Mutating a minibinder against Rickettsia africae ribosomal protein uS15

The starting design was a 93-residue minibinder that laid its β-sheet across the helices of small ribosomal subunit protein uS15 from Rickettsia africae, with its last strand near the target's C-terminal tail. All structures here are models of the target–binder complex, and the binding outcomes are predictions drawn from them rather than measurements.

Target sequence: MSITTERKQQLIKEYAITENDTGSSAVQCAILTERINNLTEHFKSNHKDHTSRRGLLILVGRRRRLLNYIKKNNVSKYLDLISKLGIRKIK

Starting binder: EYFKIVIITVKDDDDDDDVEDYVVFVDLKNNILTISIFYVDSDGEEEEKEYVLENIDEDDLNIFLKNFEEILKIFLVKFGADPDDDFYFEFLQ

The two are predicted to dock like this:
């Protein structure tokens, strides 16, 4: 379920726009979203994999906390990022 | 056949630290609708609840899908979620 080195580099290029720590956090959110999507594909054939279900919750929580960090530092970047990732806004 | 994973985040407007994430599996196969809710409670314990509804045909599924977020919220409130909190839905492919 890990992301390939090539895919990770692609996400870095796409999401790491010239910024401070917020840009790095955006890359992490993109990577976490990709891992979440990969787990979703796994569940299509392995619904009862309890270890992967706990893993999914951990990734979701990590991404939510990173998104909150980005939102507190720059709401405009937060809104752009969630739009690119297809994530619904949380107040 | 139908399969969907939904992440539901429940948040109190007044407390940024009062946030809970739920993973909900929605599966329809052979006219049996299974809704499985998975989360980790405040004590760190993994909790799972499963609801099985039989004799769900295509018309019933269409009603369910039309009211998807409302129905999932009702299930979460029965499970203990505060109906006055904000509910945020992320539908995984």
């Amino acid at each position: 379920m890990s992301i390939t080195t090539e895919r990770k580099q692609q996400l870095i290029k796409e999401y790491a726009i010239t910024e401070n720590d917020t840009g790095s956090s955006a890359v992490q959110c993109a990577i976490l979203t990709e891992r979440i999507n990969n787990l979703t594909e796994h569940f299509k054939s392995n619904h009862k994999d309890h270890t992967s279900r706990r893993g999914l919750l951990i990734l979701v929580g990590r991404r939510r906390r990173l998104l909150n960090y980005i939102k507190k530092n720059n709401v405009s970047k937060y809104l752009d990022l969630i739009s690119k990732l297809g994530i619904r806004k949380i107040k | 056949e139908y399969f969907k994973i939904v992440i539901i985040t429940v948040k109190d407007d007044d407390d940024d630290d009062d946030v809970e994430d739920y993973v909900v599996f929605v599966d329809l196969k052979n006219n049996i609708l299974t809704i499985s809710i998975f989360y980790v409670d405040s004590d760190g314990e993994e909790e799972e609840k499963e609801y099985v509804l039989e004799n769900i045909d295509e018309d019933d599924l269409n009603i369910f899908l039309k009211n998807f977020e409302e129905i999932l919220k009702i299930f979460l409130v029965k499970f203990g979620a505060d109906p006055d909190d904000d509910f945020y839905f992320e539908f995984l492919q």

Binder F3, I5, I7, V23 and F25 covered a largely nonpolar patch around target F43, L56, L57 and V60. Around it, binder D21, E46, E48, E50, E69 and E90 formed salt bridges with the target's arginines and lysines. Every mutation below is in the binder, and each trial was compared with the current lead, initially this design.

Trial 1, F3R+E69K, left predicted affinity about the same. Binder R3 exchanged packing on target F43, K44 and H47 for a hydrogen bond to the K44 backbone. Binder K69 gave up the salt bridge to target R88 but reached I90 and the K91 backbone. Gains and losses may have cancelled, and neither mutation was kept.

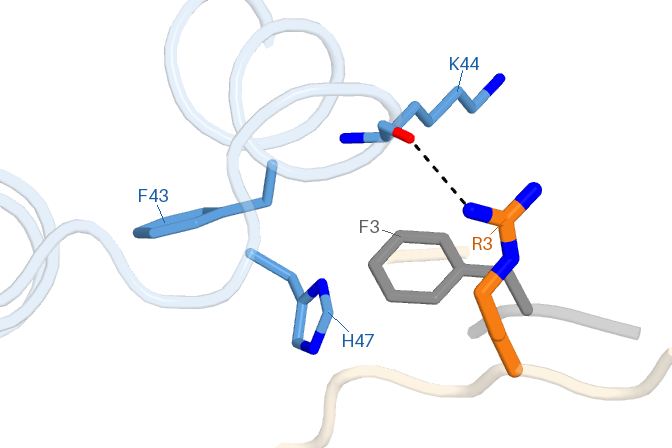
F3R beside target F43, K44 and H47, with the old side chain gray, the new one orange and target residues blue. The close-ups each come from a single predicted structure, whose polar contacts are dashed; a bond that most other predictions lack is treated as absent in the text.

Trial 2, D21Y+E46D+Y88L, had a strongly negative predicted effect. The original side chains had paired with target R64, paired with R54 and rested on K89 and I90, respectively. The variant could not be placed reliably, so its contacts offered no explanation.

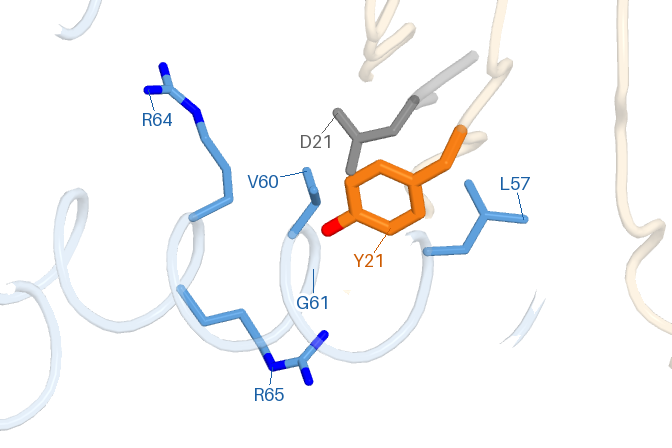
D21Y with target L57, V60, G61, R64 and R65.

With F25L+E46D+Y88D in trial 3, predicted affinity was lower. Binder D46 still paired with target R54, and D88 formed a salt bridge to target K89. Binder L25, however, touched only target H47, whereas the phenylalanine had lain against F43 and R53. Losing that broad aromatic surface was a plausible cost, though it was not tested alone.

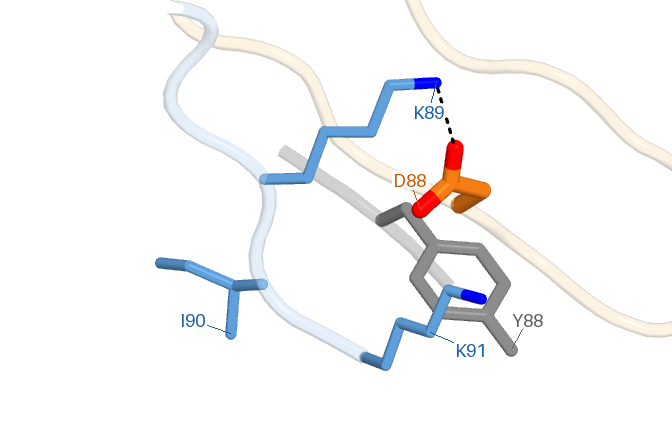
Y88D with target K89, I90 and K91.

In trial 4, D21M+F38Y+L92F lowered predicted affinity. Binder M21 lay against target V60 and R64 but had no charge for a salt bridge. Binder Y38 hydrogen-bonded to target R53 while losing R54, and F92 kept the leucine's partners, target I36 and T40. The binder also shifted, and its V23 left target L56, making the cause hard to assign.

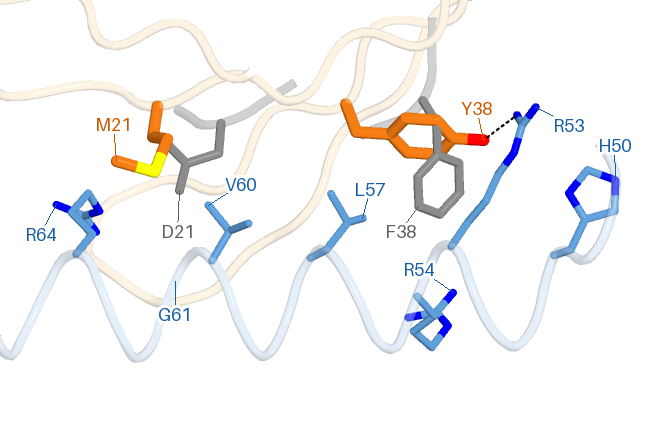
D21M and F38Y with target H50, R53, R54, L57, V60, G61 and R64.

Trial 5 tested K11S+D21E+E90D, and predicted affinity fell sharply. No trustworthy arrangement of the complex emerged. Binder K11 had only grazed the target, whereas D21 and E90 had paired with target R64 and R63. Both acids kept their charge, so side-chain length may have mattered beside these arginines.

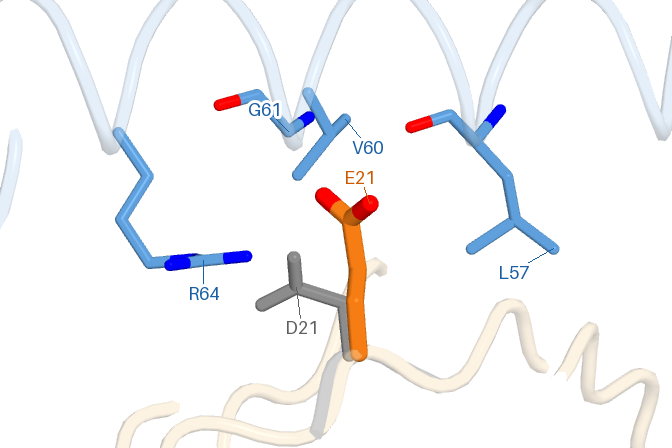
D21E, laid onto the earlier design's pose, with target L57, V60, G61 and R64.

For D21I+V23W+Y88Q, trial 6, the predicted effect was strongly negative, and the binder's position was again uncertain. The mutations removed the acid facing target R64, put a large ring where valine had met target L56 and L57, and replaced the tyrosine beside the tail. Crowding was possible but could not be confirmed.

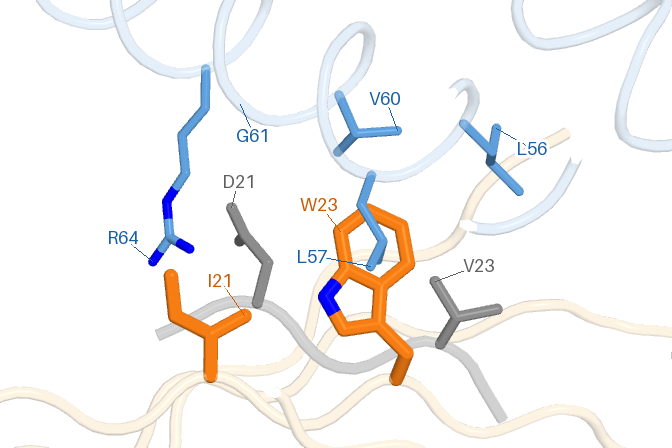
V23W and D21I with target L56, L57, V60, G61 and R64.

Trial 7, V40I+E69A+Q93N, gave higher predicted affinity. Binder V40 had scarcely reached target R54 and L57, while the longer isoleucine settled against both. Binder A69 lost the salt bridge to target R88, and N93 remained marginal. Elsewhere, binder F89 gained a backbone hydrogen bond with target I90, and binder D86 and Y88 met target K91. Closer packing and a better-seated tail could both have helped. This became the current lead.

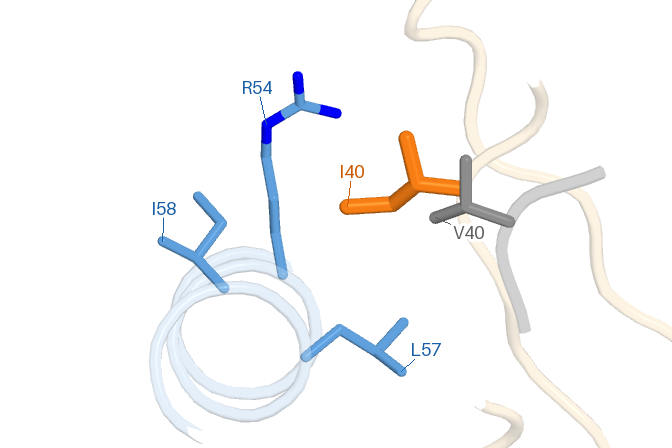
V40I with target R54, L57 and I58.

I5M+G44A+D86S made no appreciable difference to predicted affinity in trial 8. Binder M5 still covered target T40 and F43, and A44 kept the backbone hydrogen bond to target R54. Binder S86 lost the salt bridge to target K91, and binder E46 lost its bridge to R54, apparently at little net cost. The current lead stayed.

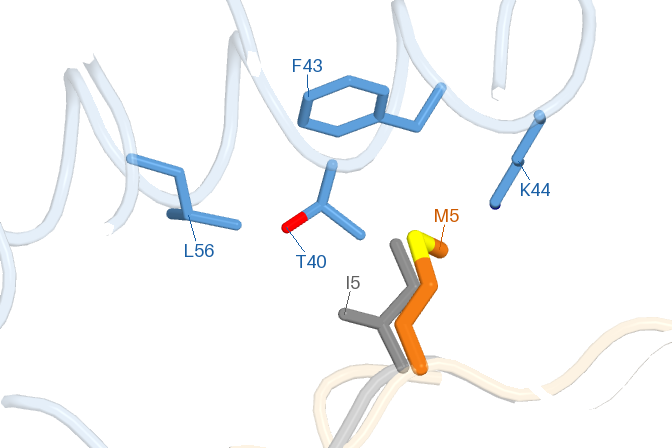
I5M with target T40, F43, K44 and L56.

Trial 9 introduced I7W+D16Q+D21F, with much lower predicted affinity. Binder W7 spread from target V60 onto L57 and G61, but F21 held none of the aspartate's contacts, and position 16 stayed clear of the target. Binder V19 and V23 also lost target R64 and L56. The bulky rings may have disturbed the sheet's fit against the helix, besides the loss of the R64 salt bridge.

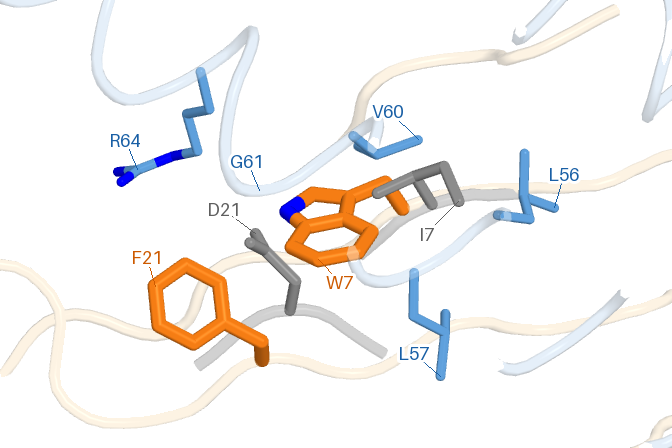
I7W and D21F with target L56, L57, V60, G61 and R64.

The predicted effect of V19I+I40V+G44S, trial 10, was negative. All three positions retained their partners, target R64, R54 and L57, and only the packing of binder D86 on target K91 disappeared. The contacts explained little, although the result fitted a preference for isoleucine at binder position 40.

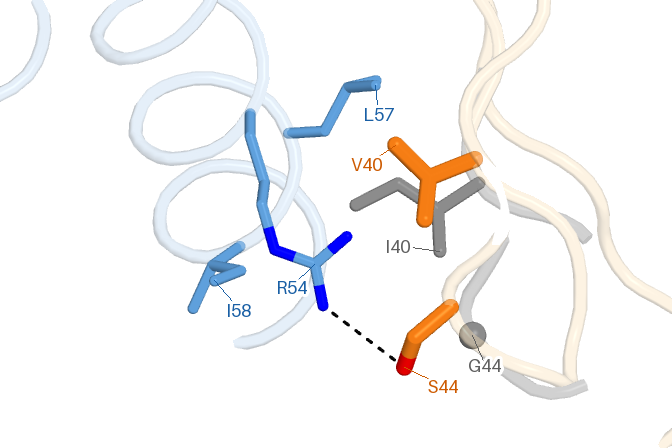
I40V and G44S with target R54, L57 and I58.

In trial 11, F38W+L92Y brought a large drop in predicted affinity. Binder W38 stayed on target R53, while Y92 kept target I36 but traded L56 for the more polar N37 and T40. Binder F89 lost its backbone bond to target I90, and binder K11 came near the like-charged target K71. The larger rings may have unseated the binder's last strand.

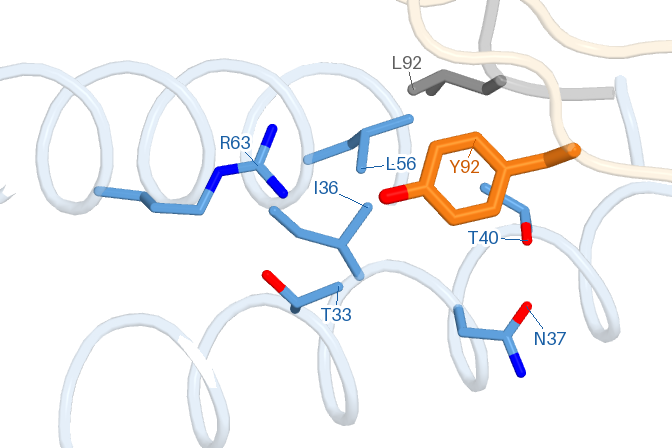
L92Y with target T33, I36, N37, T40, L56 and R63.

Trial 12, F38V+Y39Q+F87W, had a negative predicted effect. Binder V38 hardly reached target R53, whose long side chain the phenylalanine had lain against, and binder E46 lost its salt bridge to target R54. Binder positions 39 and 87 were peripheral before and after, making the missing ring at 38 the likeliest cause.

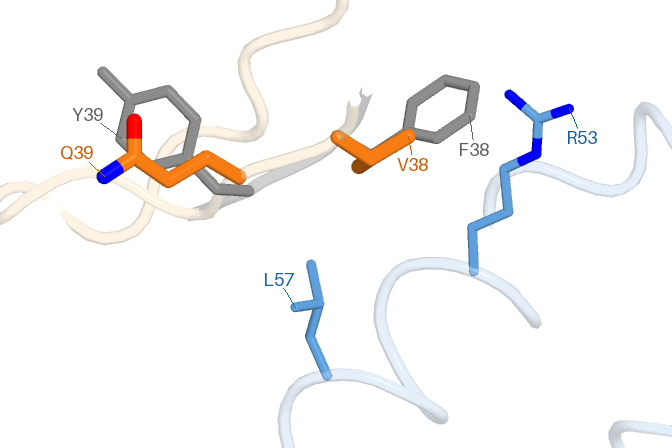
F38V and Y39Q with target R53 and L57.

V23A+D27R+F91L raised predicted affinity in trial 13. Binder A23 kept target L57 but released L56, and R27 lay against target H47, which the aspartate had only brushed. Binder L91 shifted its packing from target I90 to R88 and formed a backbone hydrogen bond there, while binder F68 and F89 closed onto target I90. Smaller side chains may have let the sheet and tail sit closer, though no mutation was isolated. All three entered the current lead.

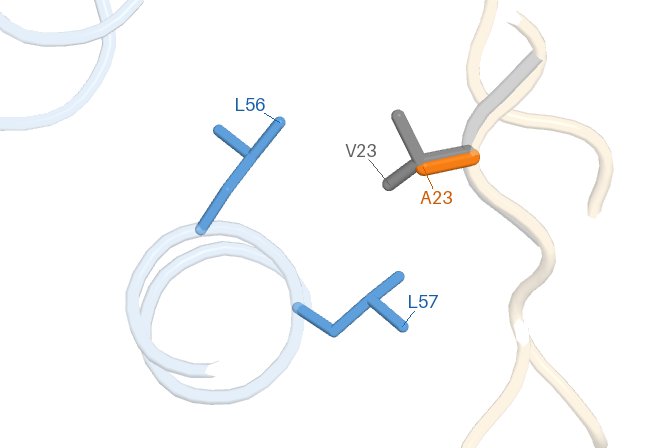
V23A with target L56 and L57.

Trial 14 was I5L+T9V, and predicted affinity came out lower. Binder L5 kept target T40 but exchanged F43 for L56, while position 9 still only skimmed target R64. Binder F3 also lost target H47, and binder F68 lost I90. Leucine's different branching may have suited the surface beside F43 less well.

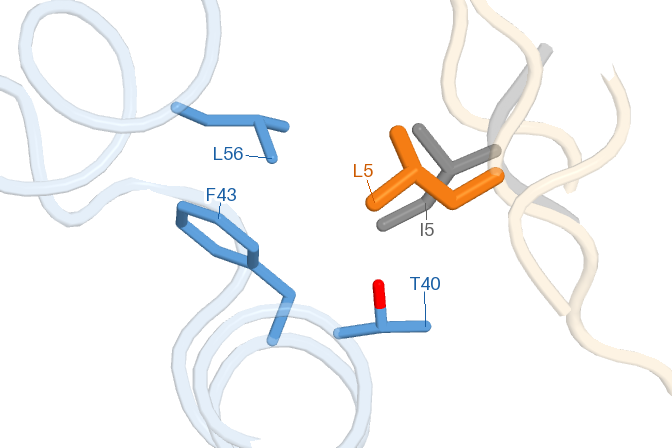
I5L with target T40, F43 and L56.

With A23M+F89D, trial 15 produced a negative predicted effect. Binder M23 reached target R53 and L56 as well as L57, so touching more residues did not guarantee a gain. Binder D89 still touched target I90 and hydrogen-bonded to its backbone, but put a charge where a ring had met that nonpolar side chain. This mismatch or the extra bulk at 23 could have been responsible.

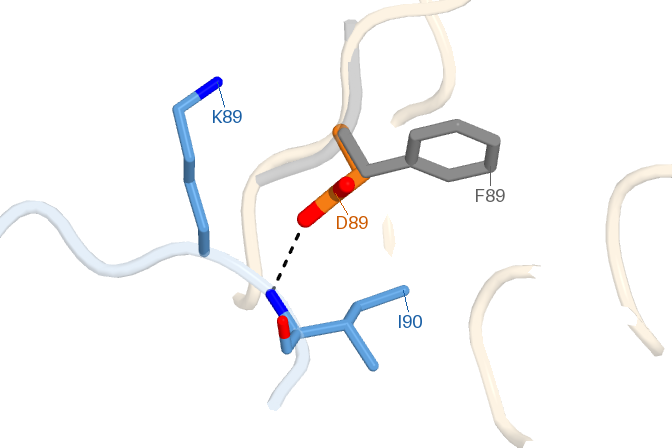
F89D with target K89 and I90.

The predicted effect of S36D+Y88D in trial 16 was positive. Neither old side chain had held a steady contact in the current lead. Binder D36 now formed salt bridges with target K48 and R53, and D88 with target K89, so both acids plausibly helped by meeting nearby positive charges. Y88D had also appeared in trial 3, suggesting that its companions or the earlier background caused that decline. This variant became the current lead.

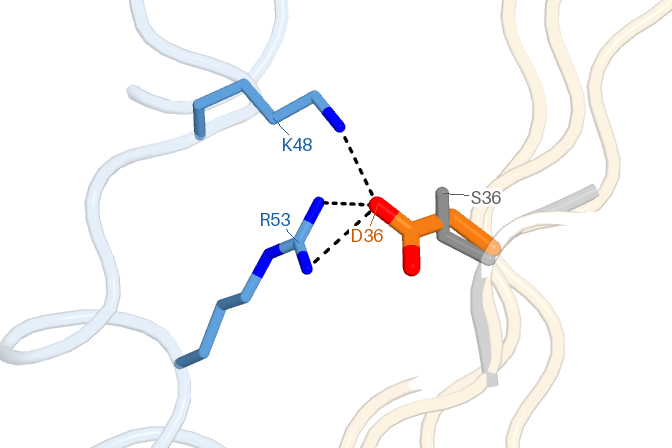
S36D with target K48 and R53.

Trial 17, Y39V+V52I+F68L, was essentially neutral for predicted affinity. Binder L68 rested on target I90 as phenylalanine had, position 39 remained marginal, and 52 stayed off the interface. Either nonpolar side chain seemed adequate at 68, and the current lead was retained.

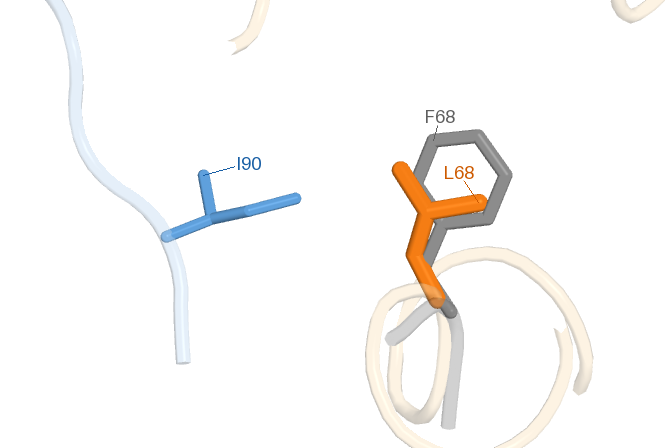
F68L with target I90.

In trial 18, I5V+V26I+E70D gave lower predicted affinity. The shorter binder V5 held target T40 but lost F43, and binder positions 26 and 70 made no lasting contact. Binder V6, V19 and A23 also lost their packing. Methionine at position 5 had preserved the target F43 contact, whereas leucine and valine had not, which pointed to that contact as useful.

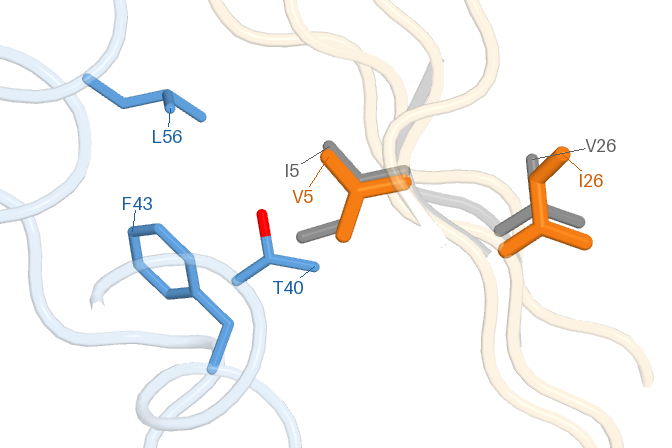
I5V and V26I with target T40, F43 and L56.

The best design overall came from trial 16 and carried V23A+D27R+S36D+V40I+E69A+Y88D+F91L+Q93N. Its predicted affinity was much higher than the start's, and its interface was modelled with confidence.

Final binder: EYFKIVIITVKDDDDDDDVEDYAVFVRLKNNILTIDIFYIDSDGEEEEKEYVLENIDEDDLNIFLKNFAEILKIFLVKFGADPDDDFDFELLN

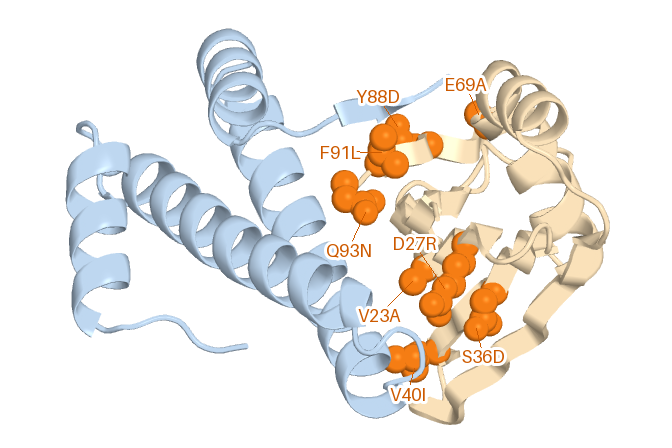
The whole final complex, with the target pale blue, the binder pale orange and side chains that differ from the start as orange spheres.

The predictions favored a closely fitted nonpolar center, though mutations always came in groups, so individual preferences remained inferences. Binder I5 and F25 covered target F43, I7 met L56 and V60, and a small A23 faced L57. Binder F38 and I40 lay along target R53, R54 and L57, with L92 against I36 and L56. At the target's tail, the models favored nonpolar binder side chains at 68, 89 and 91 around I90, supported by backbone hydrogen bonds to target R88 and I90.

Around that center, the predictions favored acids facing the target's positive charges: binder D21 at R64, D36 at K48 and R53, D88 at K89 and E90 at R63. They argued against replacing binder D21 or F38, since every variant that did so had lower predicted affinity. Other things to avoid were large side chains at binder 7 and 23, aromatic rings at 92, a charge at 89, and changes at 5 or 25 that gave up contact with target F43.